Side-chain substitutions in a minibinder for a bdelloid rotifer protein

A phenylalanine at the start of a short helix was the only aromatic residue in this site, among aliphatic side chains and a few polar ones. The target was a lipocalin/cytosolic fatty-acid binding domain-containing protein from Bdelloidea. All structures and binding outcomes here came from computation, not measurement.

Target sequence: MSATSGIEKLQGTWEYVDGERFDDYMKEIGVGFALRQSAKLVKPKLIISQNGDRWGLKSESSLKSASYEFTPGTEFDETRLDGENIKSTIRFENDKWVHTMRDKNGKESTVTRWVDDQGQQQIEMKAGNVTARRWYKRAE

Starting 80-residue binder: DNEDDLEEIIEKLIRAFLKFLEKVPRNFDPDEAIEEFTEFYREAMEEYDVDEETKKILSEFFQELVELIREFYEEKEEKQ

Modelled complex:
């Protein structure tokens, strides 16, 4: 029947819809005030792709464009929006993209992405006691 | 009300900042972008009659945005 797994539905181009508590999450992980205010106003476009066992994400916005590639389960170096260097690992669990991050001080955070029943990408962001969400719709 | 003015000025500065970031890839001279952004800041501060505490907050915020313009320009050069 379907040839597409739940995780593979994340592939494609995504347009920003909205979010909740994103400022609280950014503050919890240590992003500075000016950058937090700027990030709240942009509507990034996400492009998720796969080539073999390598996956990639590109985020494009007027504030900043960023991208990374990874093999699920293999730790990689990532530069955060504010320039902080972090250690990232992305695993696929229960049809969800689970992105765990650790900064230089050992503080952990997790970003989880999945496609919901309405076909939107849901993003949950957790750090400390803060839970935030953002969601995207598929670009036409 | 200074709190309402602060929020409004912050949003104006961010929108101008984002617009000037779009110019950096085409203009190769971040100093020109910063100069234009600084003039926009001065005009915005003349438009609002805010107290000294609010001016200090806005001045610090403005300086953070200027630093971000330079950092993003430097990051773009490294990726070319």
């Amino acid at each position: 029947m379907s040839a597409t797994s739940g995780i593979e539905k994340l592939q494609g181009t995504w347009e920003y819809v909205d979010g909740e508590r994103f400022d609280d999450y950014m503050k919890e992980i240590g992003v500075g005030f000016a950058l937090r205010q700027s990030a709240k106003l942009v509507k990034p476009k996400l492009i998720i792709s796969q080539n073999g066992d390598r996956w990639g994400l590109k985020s494009e916005s007027s504030l900043k464009s960023a991208s990374y590639e990874f093999t699920p389960g293999t730790e990689f170096d990532e530069t955060r929006l504010d320039g902080e260097n972090i250690k990232s690992t992305i695993r696929f669990e229960n049809d969800k993209w689970v992105h765990t991050m650790r900064d230089k001080n050992g503080k952990e955070s997790t970003v989880t992405r999945w496609v919901d029943d309405q076909g939107q990408q849901q993003i949950e962001m957790k750090a400390g006691n803060v839970t935030a969400r953002r969601w995207y719709k598929r670009a036409e | 009300d200074n709190e309402d003015d602060l929020e409004e000025i912050i949003e104006k500065l961010i929108r101008a900042f984002l617009k000037f970031l779009e110019k950096v890839p085409r203009n190769f001279d971040p100093d020109e972008a910063i100069e234009e952004f600084t003039e926009f800041y001065r005009e915005a501060m003349e438009e609002y009659d805010v107290d000294e505490e609010t001016k200090k907050i806005l001045s610090e915020f403005f300086q953070e945005l200027v630093e971000l313009i330079r950092e993003f320009y430097e990051e773009k050069e490294e990726k070319q």

The binder's first and third helices faced the target's helix around Phe33 to Leu41 and a loop bearing the target's Ser62 and Leu63. Each design was built from and compared with the template, meaning the best binder up to that point.

1. Isoleucine 14 to threonine altered a first-helix residue that lay against the target's Gln37, Ser38 and Leu41. It was predicted to be strongly beneficial and became the template. Threonine kept those neighbours, while the binder's Arg15 reached target Leu41 and its Leu65 left target Ala34. A smaller branched residue with a hydroxyl probably suited this partly polar patch.

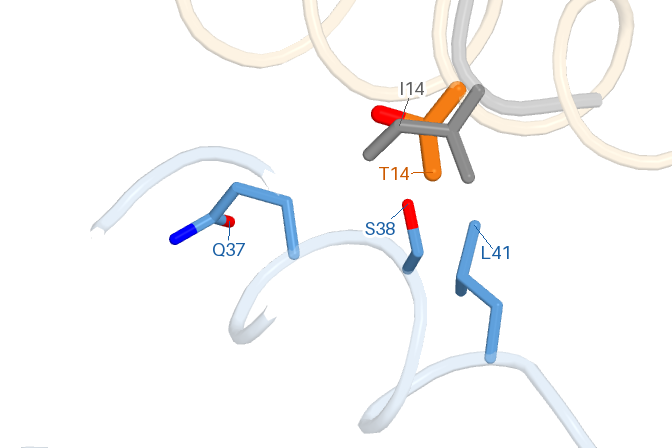
Isoleucine 14 to threonine beside target Gln37, Ser38 and Leu41, with the old side chain gray, the new one orange and target residues blue. Each close-up shows one of several predicted models, with close polar atoms joined by dashes; the text counts only contacts that most of the models share.

2. Serine 59 to lysine changed a third-helix position with no lasting target contact. The substitution was predicted to be neutral and was not kept. Lysine also stayed clear of the target, so its charge presumably mattered little.

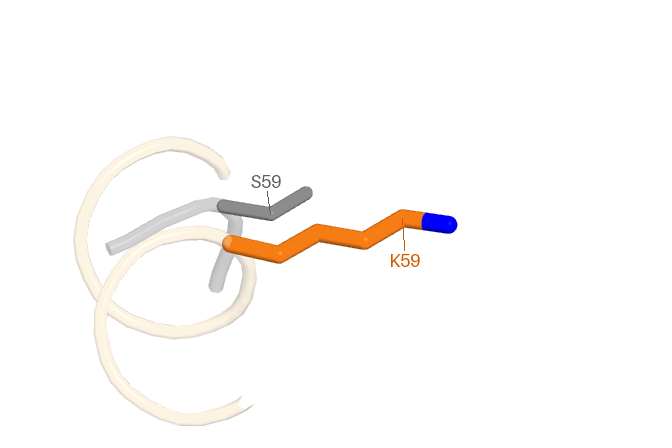
Serine 59 to lysine, with no target residue close enough to draw.

3. Alanine 44 to leucine, in the second helix, was paired with glutamate 71 to methionine, in the third. Neither original residue consistently touched the target. The pair was predicted to strengthen binding and entered the template. Leu44 remained off the interface, Met71 grazed the target's Leu81 and Asp82, and binder Ile10 lost target Gln37. Removing a negative charge near Asp82 may have helped, as might better packing within the binder, but neither substitution was tested alone.

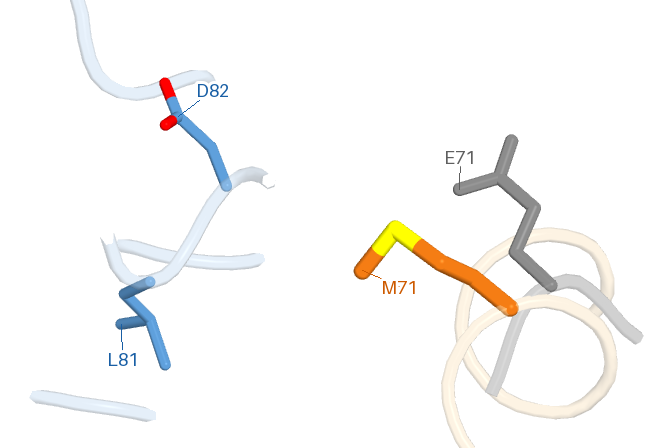
Glutamate 71 to methionine beside target Leu81 and Asp82.

4. Leucine 18 to phenylalanine came with leucine 68 to tryptophan. Leu18 had touched the target's Leu41, Val42 and Leu63, and Leu68 its Ala34 and Leu35. This design was predicted to bind far worse and was discarded. It could not be placed reliably on the target. Either aromatic residue, or both, may have crowded the interface.

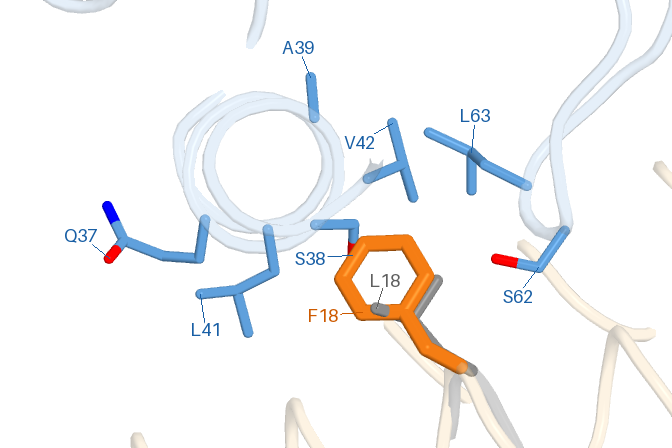
Leucine 18 to phenylalanine, laid onto the template's pose, among target Gln37, Ser38, Ala39, Leu41, Val42, Ser62 and Leu63.

5. Lysine 79 to serine affected the binder's tail, which made no persistent target contact there. Predicted binding was essentially unchanged, and the template stayed. Serine found no partner either, as suited a position outside the interface.

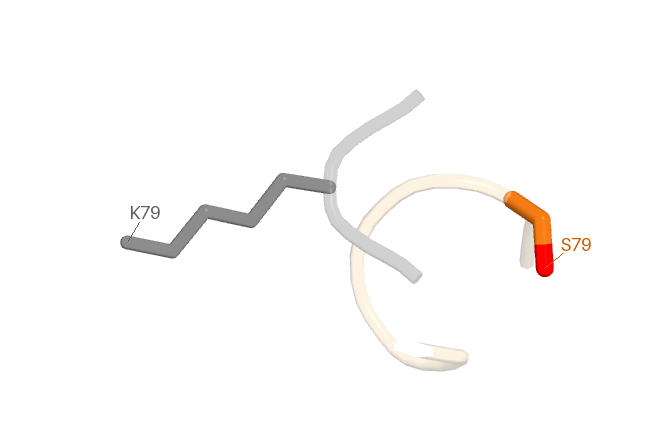
Lysine 79 to serine, with the old binder laid onto the new pose and no target residue near enough to draw.

6. Glutamate 22 to threonine shortened a first-helix residue resting on the target's Ser62. It was predicted to be neutral and was left behind. Threonine still met Ser62, suggesting that this contact needed neither length nor charge.

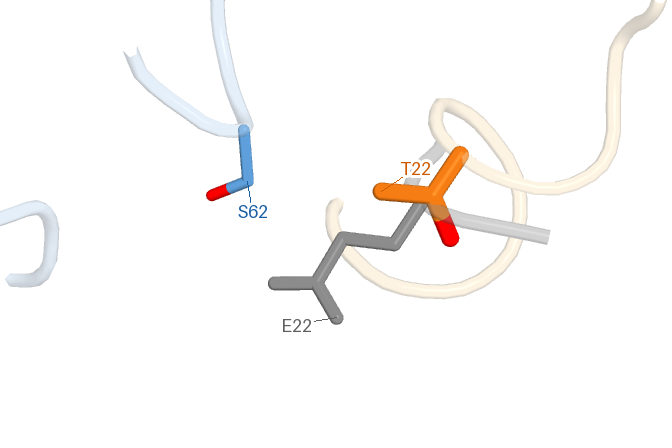
Glutamate 22 to threonine beside target Ser62.

7. Leucine 68 to phenylalanine enlarged the residue next to the target's Ala34 and Leu35. The design was predicted to bind about as well, so leucine stayed. The ring touched target Leu35, Leu63 and Leu81. Binder Glu64 gained a hydrogen bond to the target's Phe33 backbone, and Met71 reached target Gly83. However, binder Phe72 lost target Leu63, and Glu75 lost its salt bridge to target Lys64. Gains and losses perhaps cancelled.

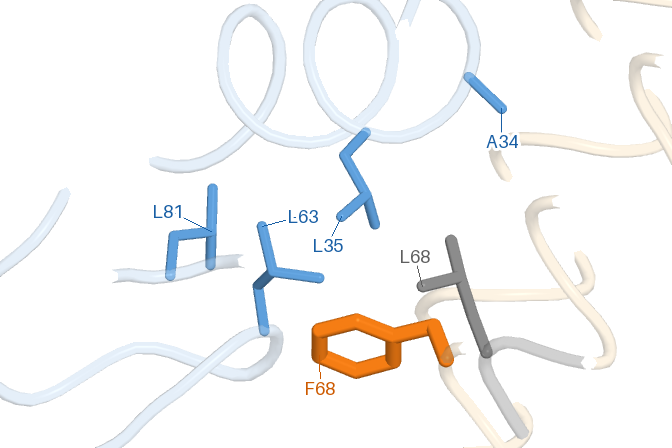
Leucine 68 to phenylalanine among target Ala34, Leu35, Leu63 and Leu81.

8. Methionine 71 to isoleucine put a branched residue where methionine had brushed the target's Leu81 and Asp82. No real change in binding was predicted, and methionine was retained. Isoleucine only skimmed Asp82. Binder Arg26 gained a hydrogen bond to the target's Leu63 backbone, while Phe17 lost touch with that leucine. Either nonpolar residue seemed adequate at this edge.

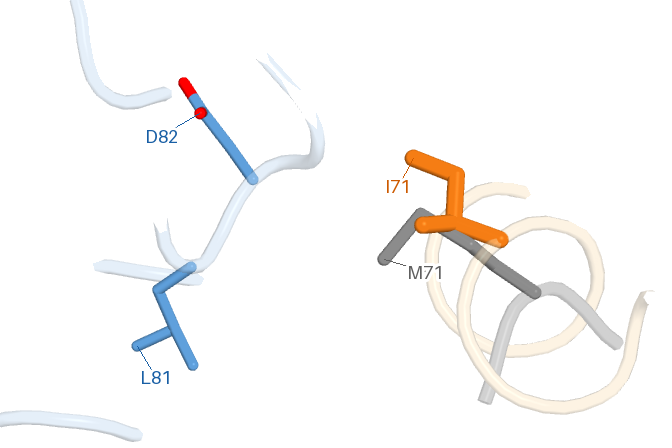
Methionine 71 to isoleucine beside target Leu81 and Asp82.

9. Arginine 15 to lysine kept the charge of a first-helix residue lying against the target's Leu41. The substitution was predicted to be neutral and was not adopted. Lysine made only glancing contact with Leu41, so arginine's closer fit apparently contributed little.

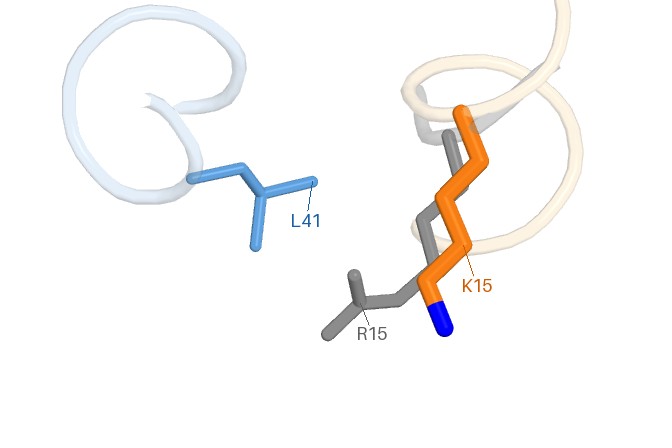
Arginine 15 to lysine beside target Leu41.

10. Leucine 21 to isoleucine reshaped a first-helix side chain touching the target's Leu63. Predicted binding held level, and so did the template. Isoleucine preserved the hydrophobic contact, which evidently tolerated either shape in this background.

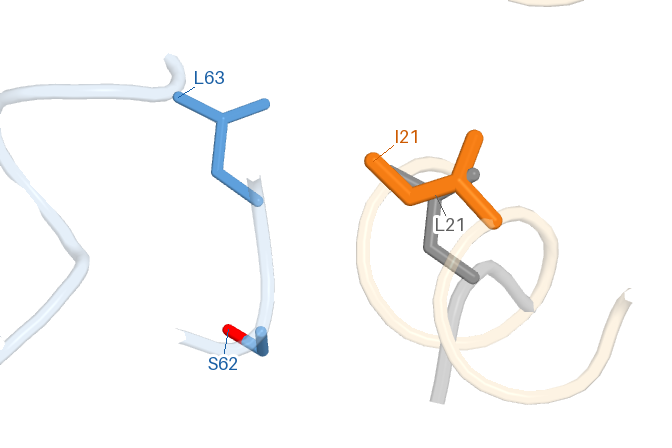
Leucine 21 to isoleucine near target Ser62 and Leu63.

11. Glutamate 64 to tyrosine replaced a third-helix residue that touched the target's Ala34 and hydrogen-bonded to its backbone. It was predicted to be severely deleterious and was rejected. No dependable arrangement of the complex emerged. Backbone NH groups at the start of a helix attract carboxylates, and a bulky, uncharged ring was probably a poor substitute.

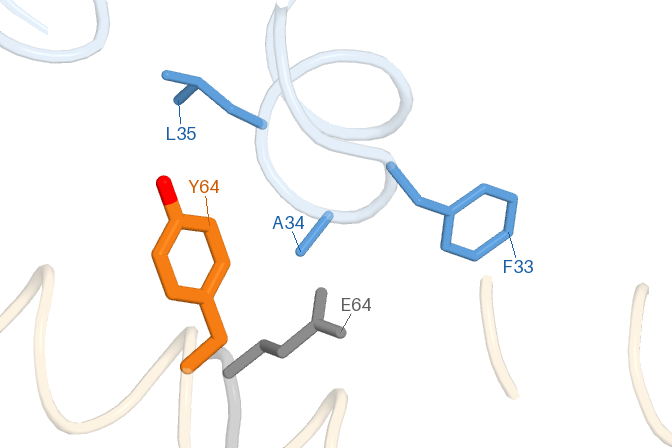
Glutamate 64 to tyrosine near target Phe33, Ala34 and Leu35.

12. Glutamate 64 to lysine reversed the charge of the same partner of target Ala34. This was predicted to weaken binding, and glutamate remained. Lysine scarcely reached Ala34 and lacked the hydrogen bond. Its positive charge was likely unwelcome at the partly positive end of the target's helix.

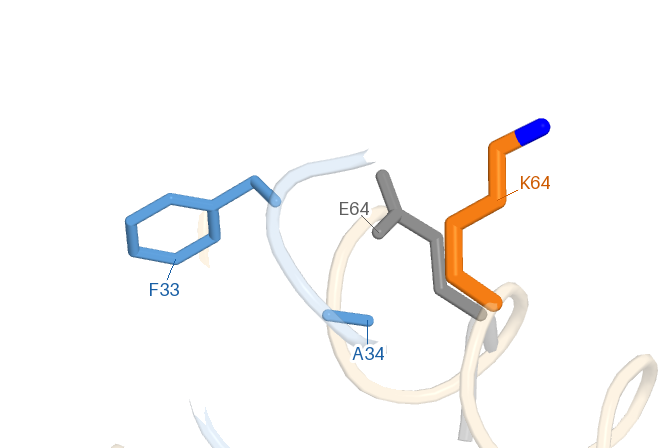
Glutamate 64 to lysine near target Phe33 and Ala34.

13. Glutamate 64 to aspartate shortened the side chain bonded to target Ala34 while keeping its charge. The prediction was neutral, leaving the template unchanged. Aspartate also lost the hydrogen bond and only brushed Ala34. Set beside lysine and tyrosine, this suggested that negative charge mattered more than that particular bond.

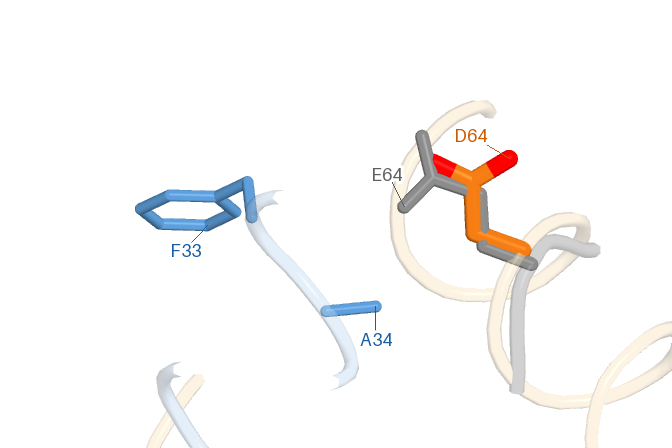
Glutamate 64 to aspartate near target Phe33 and Ala34.

14. Threonine 14 to glutamine lengthened the residue facing the target's Gln37, Ser38 and Leu41. The design was predicted to bind much worse and was dropped. Glutamine kept those contacts and hydrogen-bonded to Ser38's side chain and backbone, but binder Arg15 lost target Leu41, and Leu68 lost target Ala34. The extra length may have disturbed the surrounding fit by more than the new bonds repaid.

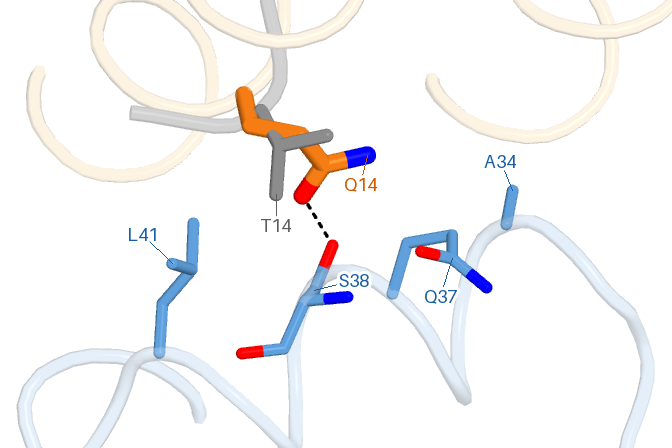
Threonine 14 to glutamine among target Ala34, Gln37, Ser38 and Leu41.

15. Leucine 18 to glutamine made polar a residue nestled among the target's Leu41, Val42 and Leu63. A large weakening of binding was predicted, so leucine was kept. Glutamine hydrogen-bonded to the target's Ser38 backbone and still touched Leu41, but lost Val42 and Leu63. The bond probably could not compensate for leaving that hydrophobic cluster uncovered.

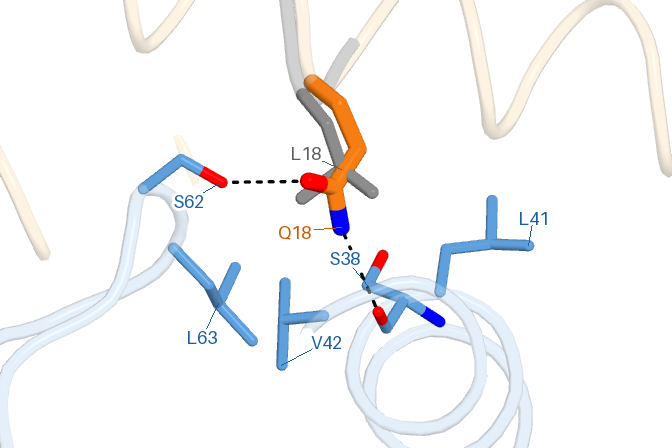
Leucine 18 to glutamine among target Ser38, Leu41, Val42, Ser62 and Leu63.

16. Threonine 14 to aspartate brought a charge to the position against target Gln37, Ser38 and Leu41. It was predicted to be deleterious and was not carried forward. Aspartate hydrogen-bonded to Ser38 and touched Leu41 but lost Gln37, while binder Arg15 left Leu41. Partly burying a charge was probably costly. Across the variants, this position seemed to prefer a small, uncharged residue.

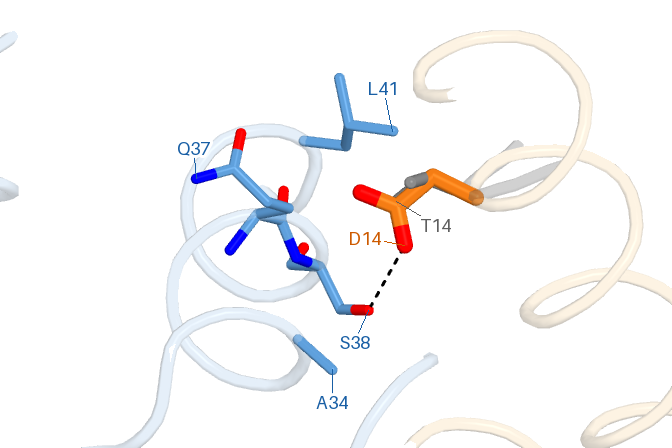
Threonine 14 to aspartate among target Ala34, Gln37, Ser38 and Leu41.

17. Phenylalanine 61 to isoleucine removed a third-helix ring that lay against the target's Phe33 and Ala34. The design was predicted to bind worse, and the ring stayed. Isoleucine reached only Phe33, and binder Leu68 also lost Ala34. The broader aromatic surface likely covered this end of the target's helix better.

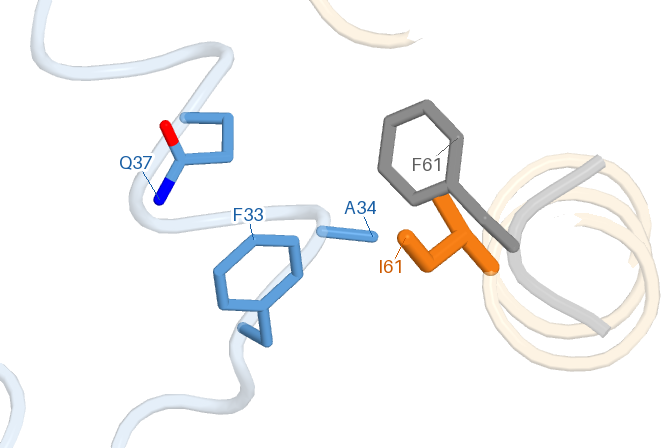
Phenylalanine 61 to isoleucine near target Phe33, Ala34 and Gln37.

18. Leucine 65 to phenylalanine enlarged a third-helix residue that, in the current template, touched the target's Ala34. It was predicted to be beneficial and became the template. The ring kept that contact, while binder Arg26 and Glu64 gained hydrogen bonds to the backbones of target Leu63 and Phe33, respectively. Phenylalanine may have filled space beside the small alanine and settled the binder into place.

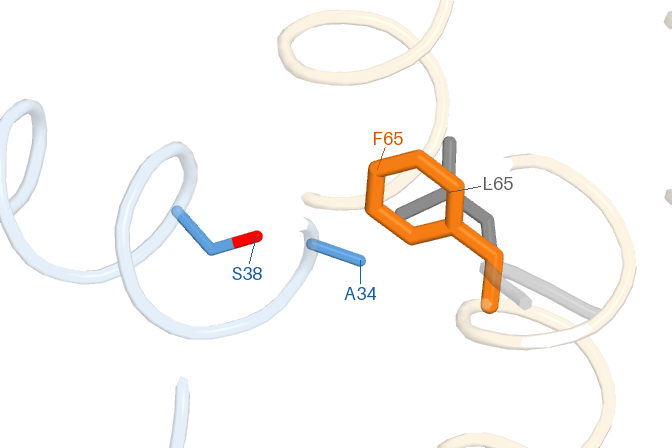
Leucine 65 to phenylalanine near target Ala34 and Ser38.

19. Leucine 21 to isoleucine revisited the residue against target Leu63, now with Phe65 present. This time it was predicted to weaken binding, and it was not kept. Isoleucine still touched Leu63, but binder Arg26 lost its hydrogen bond to that residue's backbone. The template in design 10 had lacked this bond, which might explain why the same substitution had been neutral there.

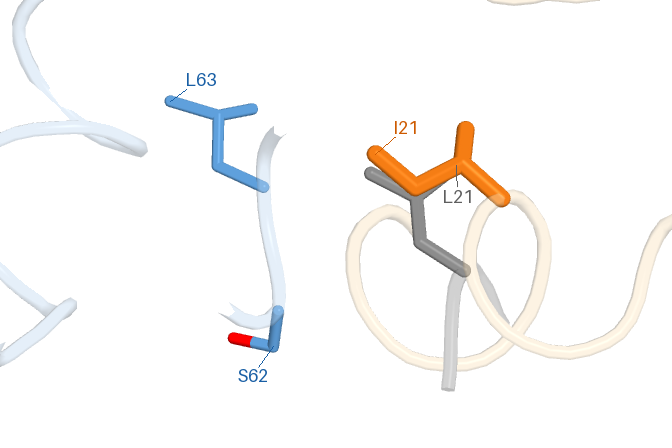
Leucine 21 to isoleucine near target Ser62 and Leu63.

Design 18 was the best overall. It carried Thr14, Leu44, Phe65 and Met71, had a confidently modelled interface, and was predicted to bind far better than the starting binder.

Final sequence: DNEDDLEEIIEKLTRAFLKFLEKVPRNFDPDEAIEEFTEFYRELMEEYDVDEETKKILSEFFQEFVELIRMFYEEKEEKQ

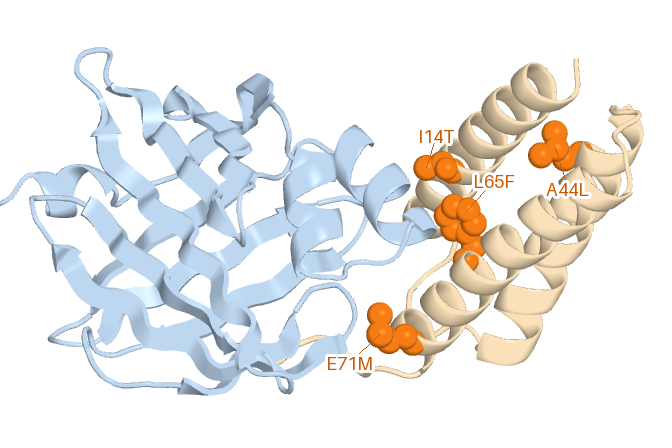
The final complex, with the target pale blue, the binder pale orange and side chains that differ from the start as orange spheres.

The predictions favored a mostly hydrophobic binder face with carefully sized side chains. Along the first helix, they favored small, uncharged threonine at 14 against target Gln37, Ser38 and Leu41, leucine at 18 against target Leu41, Val42 and Leu63, and leucine at 21 against target Leu63. Along the third, they favored phenylalanines at 61 and 65 over target Phe33 and Ala34, an acidic residue at 64 by the start of that target helix, and leucine or phenylalanine at 68 beside target Leu35. Binder Arg26, Phe72 and Glu75 completed the modelled interface around target Ser62 to Lys64, though they were never varied. Binder positions 15, 22, 59 and 79 tolerated the alternatives tried, and 71 accepted methionine or isoleucine.

The predictions argued against glutamine or aspartate at 14, glutamine at 18, isoleucine at 61, lysine or tyrosine at 64, and the combination of Phe18 with Trp68. Isoleucine at 21 was also disfavored once Phe65 was present. At binder positions 14 and 18, they favored a close fit over extra hydrogen bonds to the target's Ser38.